The target is a gamma-butyrobetaine hydroxylase-like N-terminal domain-containing protein from Pseudomonadota, and the sequence used may be one domain of it. The site consists mainly of β-strands and adjoining loops, and the binder is a 120-residue nanobody. All structures and binding outcomes here are computed predictions, unsupported by any affinity measurement.

Target sequence: MSALPRAVTVHGASRLLRIEWDDDTESSLPHALLRARCRCAFCTKAARAGAPPQDCSEVALTEAHVMAGTGLNLVFSDGHRRGIYPWAYLRELGAPREAGEVVS

Starting nanobody: DVQLVESGGGLVQAGGSLRLSCAASGFTSDDYVMYWGRQAPGKGREWVSGISSGIGLPAYASSVKGRFTISRDNAKNTLYLQMNNLKPEDTALYYCAKSPDGRYGEDSYWGQGTQVTVSS

The predicted pose of the binder on its target:
């Protein structure tokens, strides 16, 4: 059984989404990565047509809505708000590290 | 009818504390993602903190992490925001909101807000 989330923090200045897991590890995920890896129906259609999101470097995560048992609904500064990110997908995108470890 | 009524705002000196309340009616707050936002004079709305349905998993903007605590009292159908170590930049109209549970196209429902003013 994968570890469950304990807390979520949106870091606006450093452009990181931080998830603390109940096994005392944490994930740090860049906002640009999250935007580029959105799996909503619109983004999936664009990727299938060979037009995945480009130039996500300036996109910021503005809201993180925690859906217990499911994952996160993330809202971005470009107005994109439909993405649902399951907890397992979030762990896949940002391999957890011990809480407090230096992230390289 | 869905209603969200915020209270607990006021004037406080920097370093002080306030606890905001959001009384919900017309729905069970435990069934939804609930959150606090704020709007400072001359600025757009800023998401501050949210709490999941059920077990109450919190999310925070880093600007308030460690100073603000979101919580919910299901018996009172009420959401709280405990604000400690308040700073002048926390001055804003604070509102609570009910967020869609991952459903596309639904707008959040929100209350009228309660004013927090932090003096230096």
């Amino acid at each position: 059984m994968s570890a469950l989330p304990r807390a979520v923090t949106v870091h606006g200045a450093s452009r990181l989404l931080r998830i603390e897991w109940d096994d005392d590890t944490e994930s740090s995920l860049p906002h640009a990565l999250l935007r580029a890896r959105c799996r909503c129906a619109f983004c999936t259609k664009a990727a299938r047509a060979g037009a995945p999101p480009q130039d996500c470097s300036e996109v910021a995560l503005t809201e993180a809505h925690v859906m217990a048992g499911t994952g996160l609904n993330l809202v971005f500064s470009d107005g994109h708000r439909r993405g649902i990110y399951p907890w397992a997908y979030l762990r896949e995108l940002g391999a957890p590290r011990e809480a407090g470890e230096v992230v390289s | 009818d869905v209603q969200l009524v915020e209270s607990g705002g006021g004037l406080v000196q920097a370093g002080g504390s306030l606890r905001l309340s959001c009384a919900a009616s017309g729905f069970t707050s435990d069934d939804y993602v609930m959150y606090w936002g704020r709007q400072a004079p001359g600025k757009g709305r800023e998401w501050v903190s949210g709490i999941s349905s059920g077990i109450g998993l919190p999310a925070y903007a880093s600007s308030v992490k460690g100073r603000f605590t979101i919580s919910r009292d299901n018996a009172k159908n009420t959401l709280y925001l405990q604000m400690n170590n308040l700073k002048p930049e926390d001055t804003a109209l604070y509102y609570c909101a009910k967020s869609p549970d991952g459903r596309y196209g639904e707008d959040s429902y929100w209350g009228q807000g309660t004013q927090v003013t932090v003096s230096s």

Numbering is sequential along each chain and follows no antibody scheme. In the starting model, binder P58, Y60 and S62 form backbone hydrogen bonds with the target strand carrying V8 and V10, while binder V33, Y35, W47 and S52 cover the target stretch from E63 to A68. Each round is built on, and compared with, the best design so far, called the template.

## Round 1: L57T

L57T, in CDR2, is predicted to improve binding and enters the template. Threonine rests against target P5, R6 and V66, just as leucine does. The unchanged partners leave the gain unexplained, although a shorter, β-branched residue may suit a position beside the paired backbones.

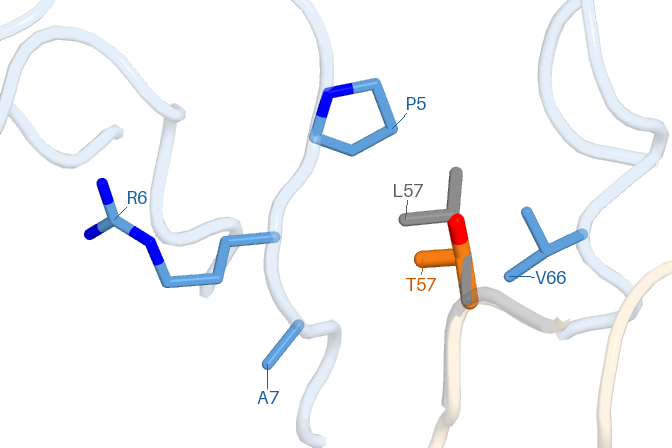
L57T with target P5, R6, A7 and V66, showing the old side chain in gray, the new one in orange and target residues in blue. Each close-up shows one of several predicted models, with close polar atoms joined by dashes; the discussion ignores those that don't recur across predictions.

## Round 2: Y35N/P58F

Y35N/P58F is predicted to weaken binding greatly and is discarded. In CDR1, Y35 lies against target H65, which the shorter asparagine only grazes. In CDR2, position 58 keeps its backbone hydrogen bond to target V8. Either lost aromatic packing or lost proline rigidity could be responsible.

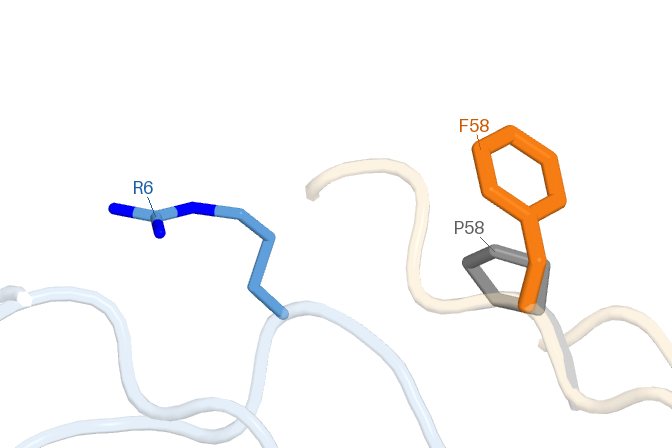
P58F beside target R6.

## Round 3: V33T/S108E

V33T/S108E is expected to help, and both substitutions are carried forward. In CDR1, threonine preserves valine's shape and its contact with target H65, while adding a hydrogen bond to the backbone of target V66. In CDR3, S108 has no stable partner, whereas glutamate forms a salt bridge with target R81. Both interactions are plausible contributors, but their effects cannot be separated.

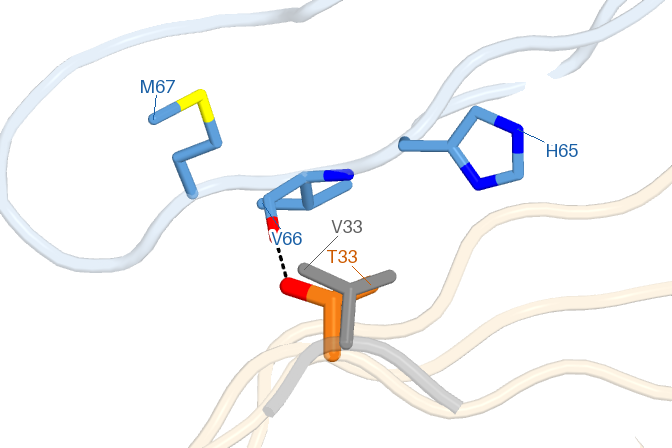
V33T with target H65, V66 and M67.

## Round 4: P58F

On its own, P58F is predicted to be very harmful, so proline stays. The backbone hydrogen bond to target V8 survives, but binder S99 loses its packing against target H65. Proline may hold CDR2 in a shape that seats the wider interface. This substitution could account for the round 2 result, leaving the effect of Y35N unknown.

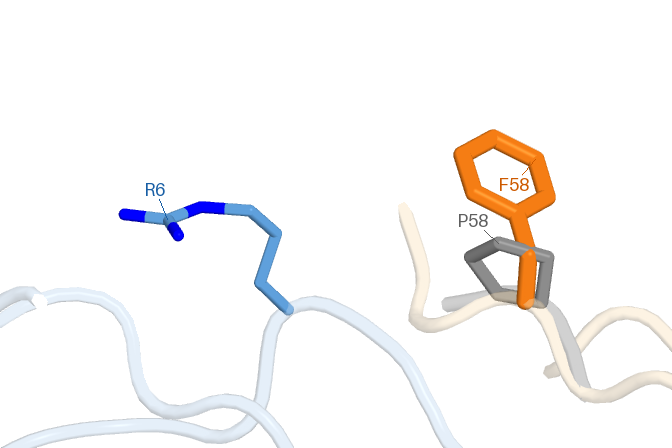
The single substitution P58F with target R6.

## Round 5: Y104F

Y104F, in CDR3, is predicted to be harmless but no improvement, and the template is unchanged. In this template Y104 has no persistent target contact. Phenylalanine, which lacks the hydroxyl, leans on target R82, and binder D101 gains contact with target M67, without evident benefit.

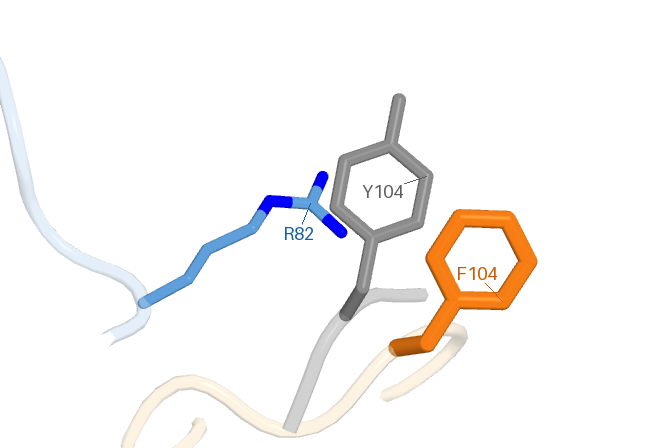
Y104F next to target R82.

## Round 6: T57Y/S99H

T57Y/S99H is predicted to impair binding and is not kept. Tyrosine at binder position 57 retains target P5 and V66 but exchanges R6 for A68. In CDR3, S99 touches and hydrogen-bonds to target H65; histidine still touches H65 but contacts target N73 too and makes its hydrogen bond there. Either larger side chain may fit less well than the small hydroxyl residue it replaces.

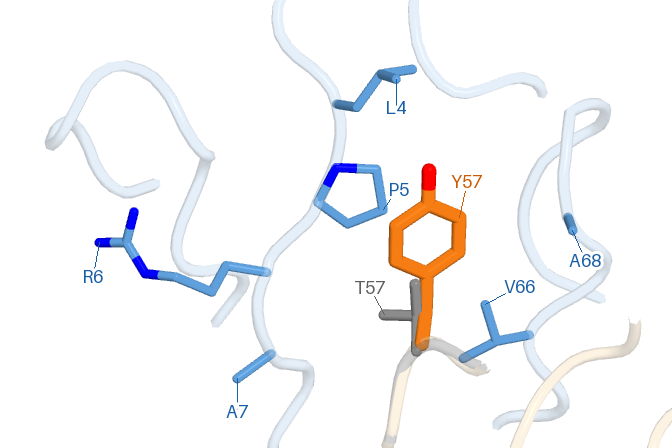
T57Y among target L4, P5, R6, A7, V66 and A68.

## Round 7: S52D

S52D is expected to hurt badly, and serine is retained. This CDR2 serine nestles against target V66 and A68, whereas the variant cannot be placed reliably on the target. A likely reason is the cost of burying a carboxylate against nonpolar residues.

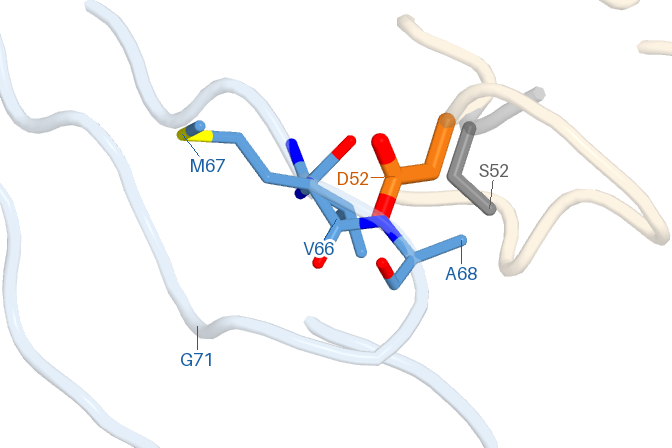
S52D, overlaid on the template's pose, with target V66, M67, A68 and G71.

## Round 8: Y104P

Predicted binding is essentially unchanged by Y104P, which is not adopted. Unlike the template's tyrosine, proline settles against target R82, and binder D101 again meets target M67. Tolerance of so different a residue suggests that the aromatic ring contributes little.

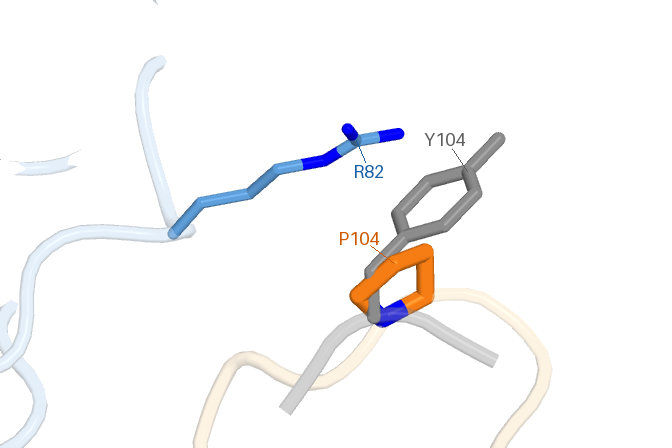
Y104P alongside target R82.

## Round 9: T33N

T33N is predicted to diminish binding sharply and is rejected. Binder T33 contacts target H65 and hydrogen-bonds to the V66 backbone, but with asparagine no dependable model of the complex emerges. Since valine and threonine are both accommodated, compact β-branched shape probably matters more here than hydrogen-bonding ability alone.

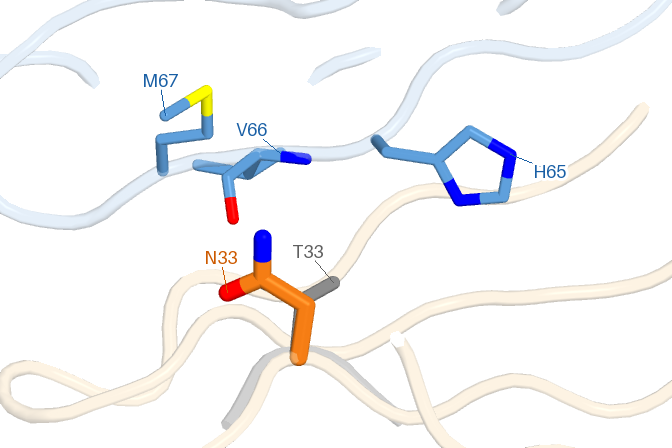
T33N, superimposed on the template's pose, with target H65, V66 and M67.

## Round 10: Y104D

Y104D is predicted to be neutral, so the template keeps tyrosine. Aspartate forms a salt bridge with target R82 where tyrosine has no lasting contact. The ion pair may only repay the cost of stripping water from the two charges.

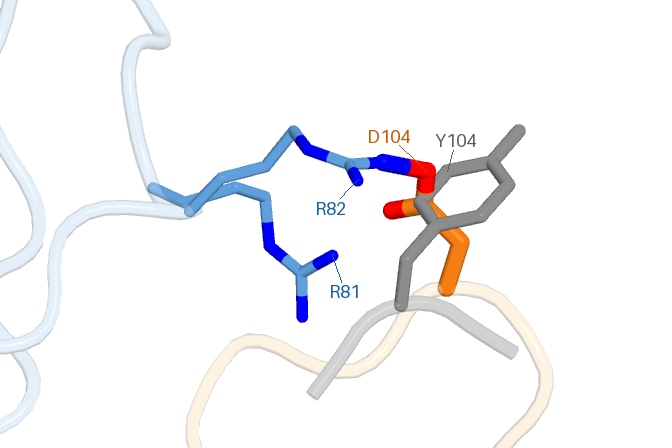
Y104D with target R81 and R82.

## Round 11: D101G/R103L

The CDR3 pair D101G/R103L is expected neither to help nor to hurt and is set aside. Position 101 only brushes target M67, N73 and I84, as either aspartate or glycine, and neither residue at 103 engages the target consistently. Both side chains appear peripheral, although offsetting effects cannot be excluded.

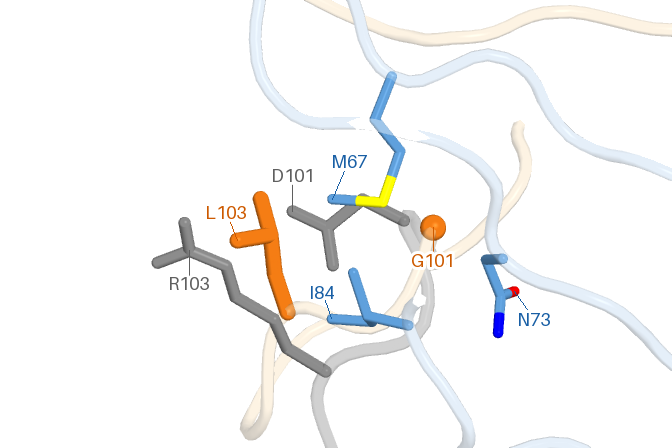
D101G/R103L with target M67, N73 and I84.

## Round 12: T57R/S99D

T57R/S99D is predicted to impair binding severely, and the template stands. Binder T57 lies on target P5, R6 and V66, and binder S99 hydrogen-bonds to target H65, but the variant has no well-defined binding mode. Arginine might be repelled by target R6, or aspartate might be poorly solvated beside H65. As in round 6, neither position can be singled out.

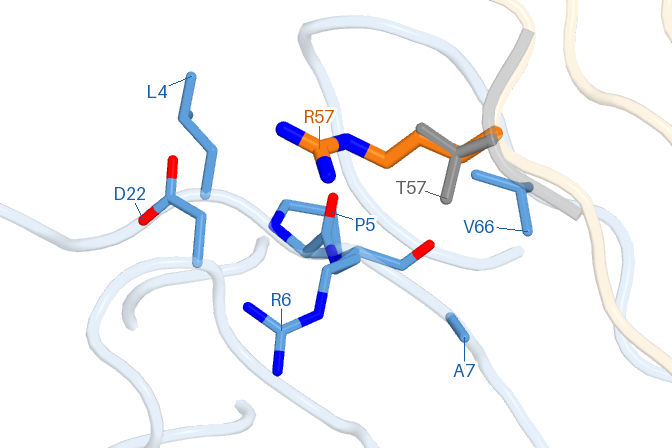
T57R, laid onto the template's pose, with target L4, P5, R6, A7, D22 and V66.

## Round 13: P100D

P100D is predicted to boost binding and joins the template. The CDR3 proline has no regular target partner, whereas aspartate forms a salt bridge with target R81. Its neighbors also engage: binder D101 contacts target M67, and binder G102 and R103 gain backbone hydrogen bonds to target R82. Complementary charge and release of proline's backbone constraint may together let the loop settle onto this basic patch.

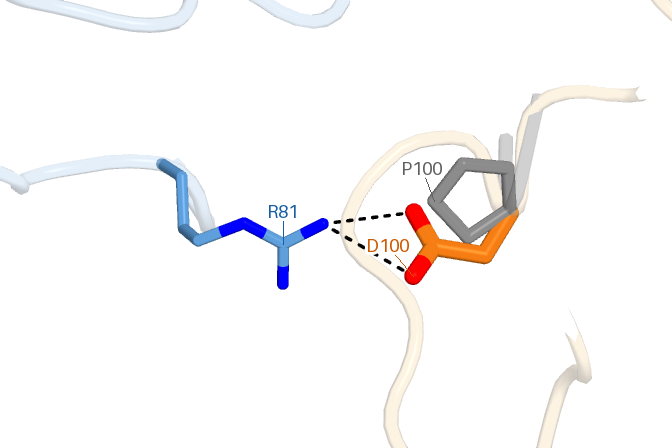
P100D beside target R81.

## Round 14: S53F

S53F, in CDR2, is predicted to be harmful and is dropped. Both residues make only glancing contact with target A68. Binder T57 gains a hydrogen bond to the backbone of target P5, but CDR3 loses the packing of S99 on target H65 and the bonds from G102 and R103 to target R82. The cost therefore seems indirect, perhaps through a shift in how the nanobody sits.

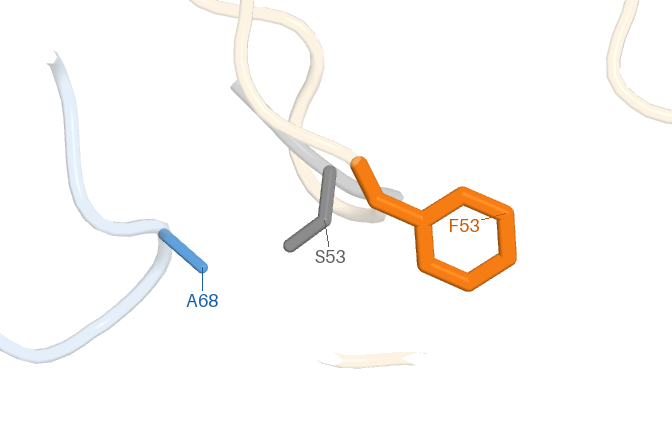
S53F with target A68.

## Round 15: S53T

S53T is predicted to weaken binding, so serine remains. Contact with target A68 stays marginal. Binder T57 again bonds to the target P5 backbone, and binder E106 pairs with target R82, but binder S99, D101 and G102 lose interactions with target H65, M67 and N73, respectively. With both an added methyl and an aromatic ring disfavored, position 53 may need to stay small.

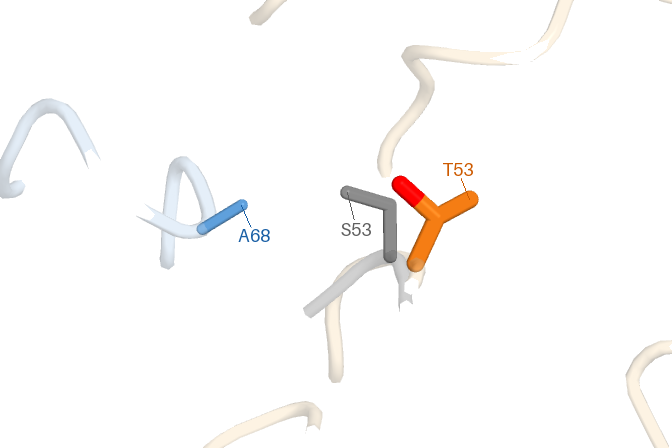
S53T near target A68.

## Round 16: G102E

G102E is expected to hurt and is not retained. This CDR3 glycine makes backbone hydrogen bonds to target N73 and R82, whereas glutamate finds no stable partner. Binder T33 and S99 also lose their packing on target H65, as does binder D101 on target M67. Glycine probably permits a loop conformation that glutamate cannot readily adopt.

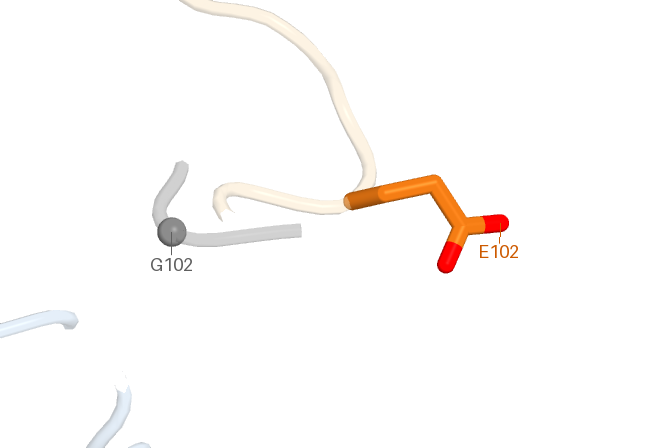
G102E, with the template binder overlaid on the variant's pose and no target residue close enough to draw.

## Round 17: A59I/D101L

A59I/D101L is predicted to diminish binding greatly and is discarded. In the template, A59 in CDR2 touches target V8 and D101 in CDR3 touches target M67; the variant yields no trustworthy complex. Isoleucine may crowd the paired backbones, but a contribution from leucine cannot be ruled out.

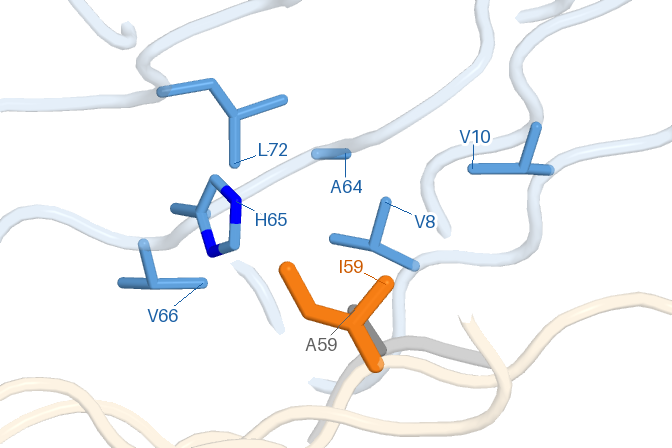
A59I among target V8, V10, A64, H65, V66 and L72.

## Final design and target preferences

The best design is the round 13 template, V33T/L57T/P100D/S108E. It is predicted to bind far better than the start, with a confidently modelled interface.

Final nanobody: DVQLVESGGGLVQAGGSLRLSCAASGFTSDDYTMYWGRQAPGKGREWVSGISSGIGTPAYASSVKGRFTISRDNAKNTLYLQMNNLKPEDTALYYCAKSDDGRYGEDEYWGQGTQVTVSS

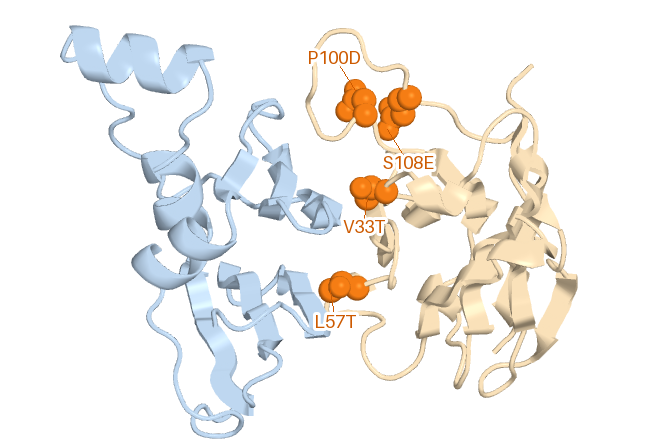
The final complex, with the target in pale blue, the binder in pale orange and the side chains that differ from the start as orange spheres.

The predictions favor a binder that pairs its backbone with target V8 and V10 through P58, Y60 and S62, with proline at 58 and possibly a small residue at 59. Binder W47 covers target V10, E63 and A64, and binder K65 engages target T9 and E20, although neither is varied. Around target H65 to A68, the favored binder has Y35 and small hydroxyl residues: threonine at 33 and 57, and serine at 52, 53 and 99. The evidence for 35, 59 and 99 comes only from paired substitutions.

In CDR3, the models favor acidic residues that reach target R81, at 100 and perhaps 108, together with glycine at 102. Position 104 tolerates varied chemistry, and its added contacts with target R82 bring no predicted gain. The changes to avoid are phenylalanine at 58, aspartate at 52, asparagine at 33, larger residues at 53, glutamate at 102, and bulky or charged replacements at 57 and 99 together.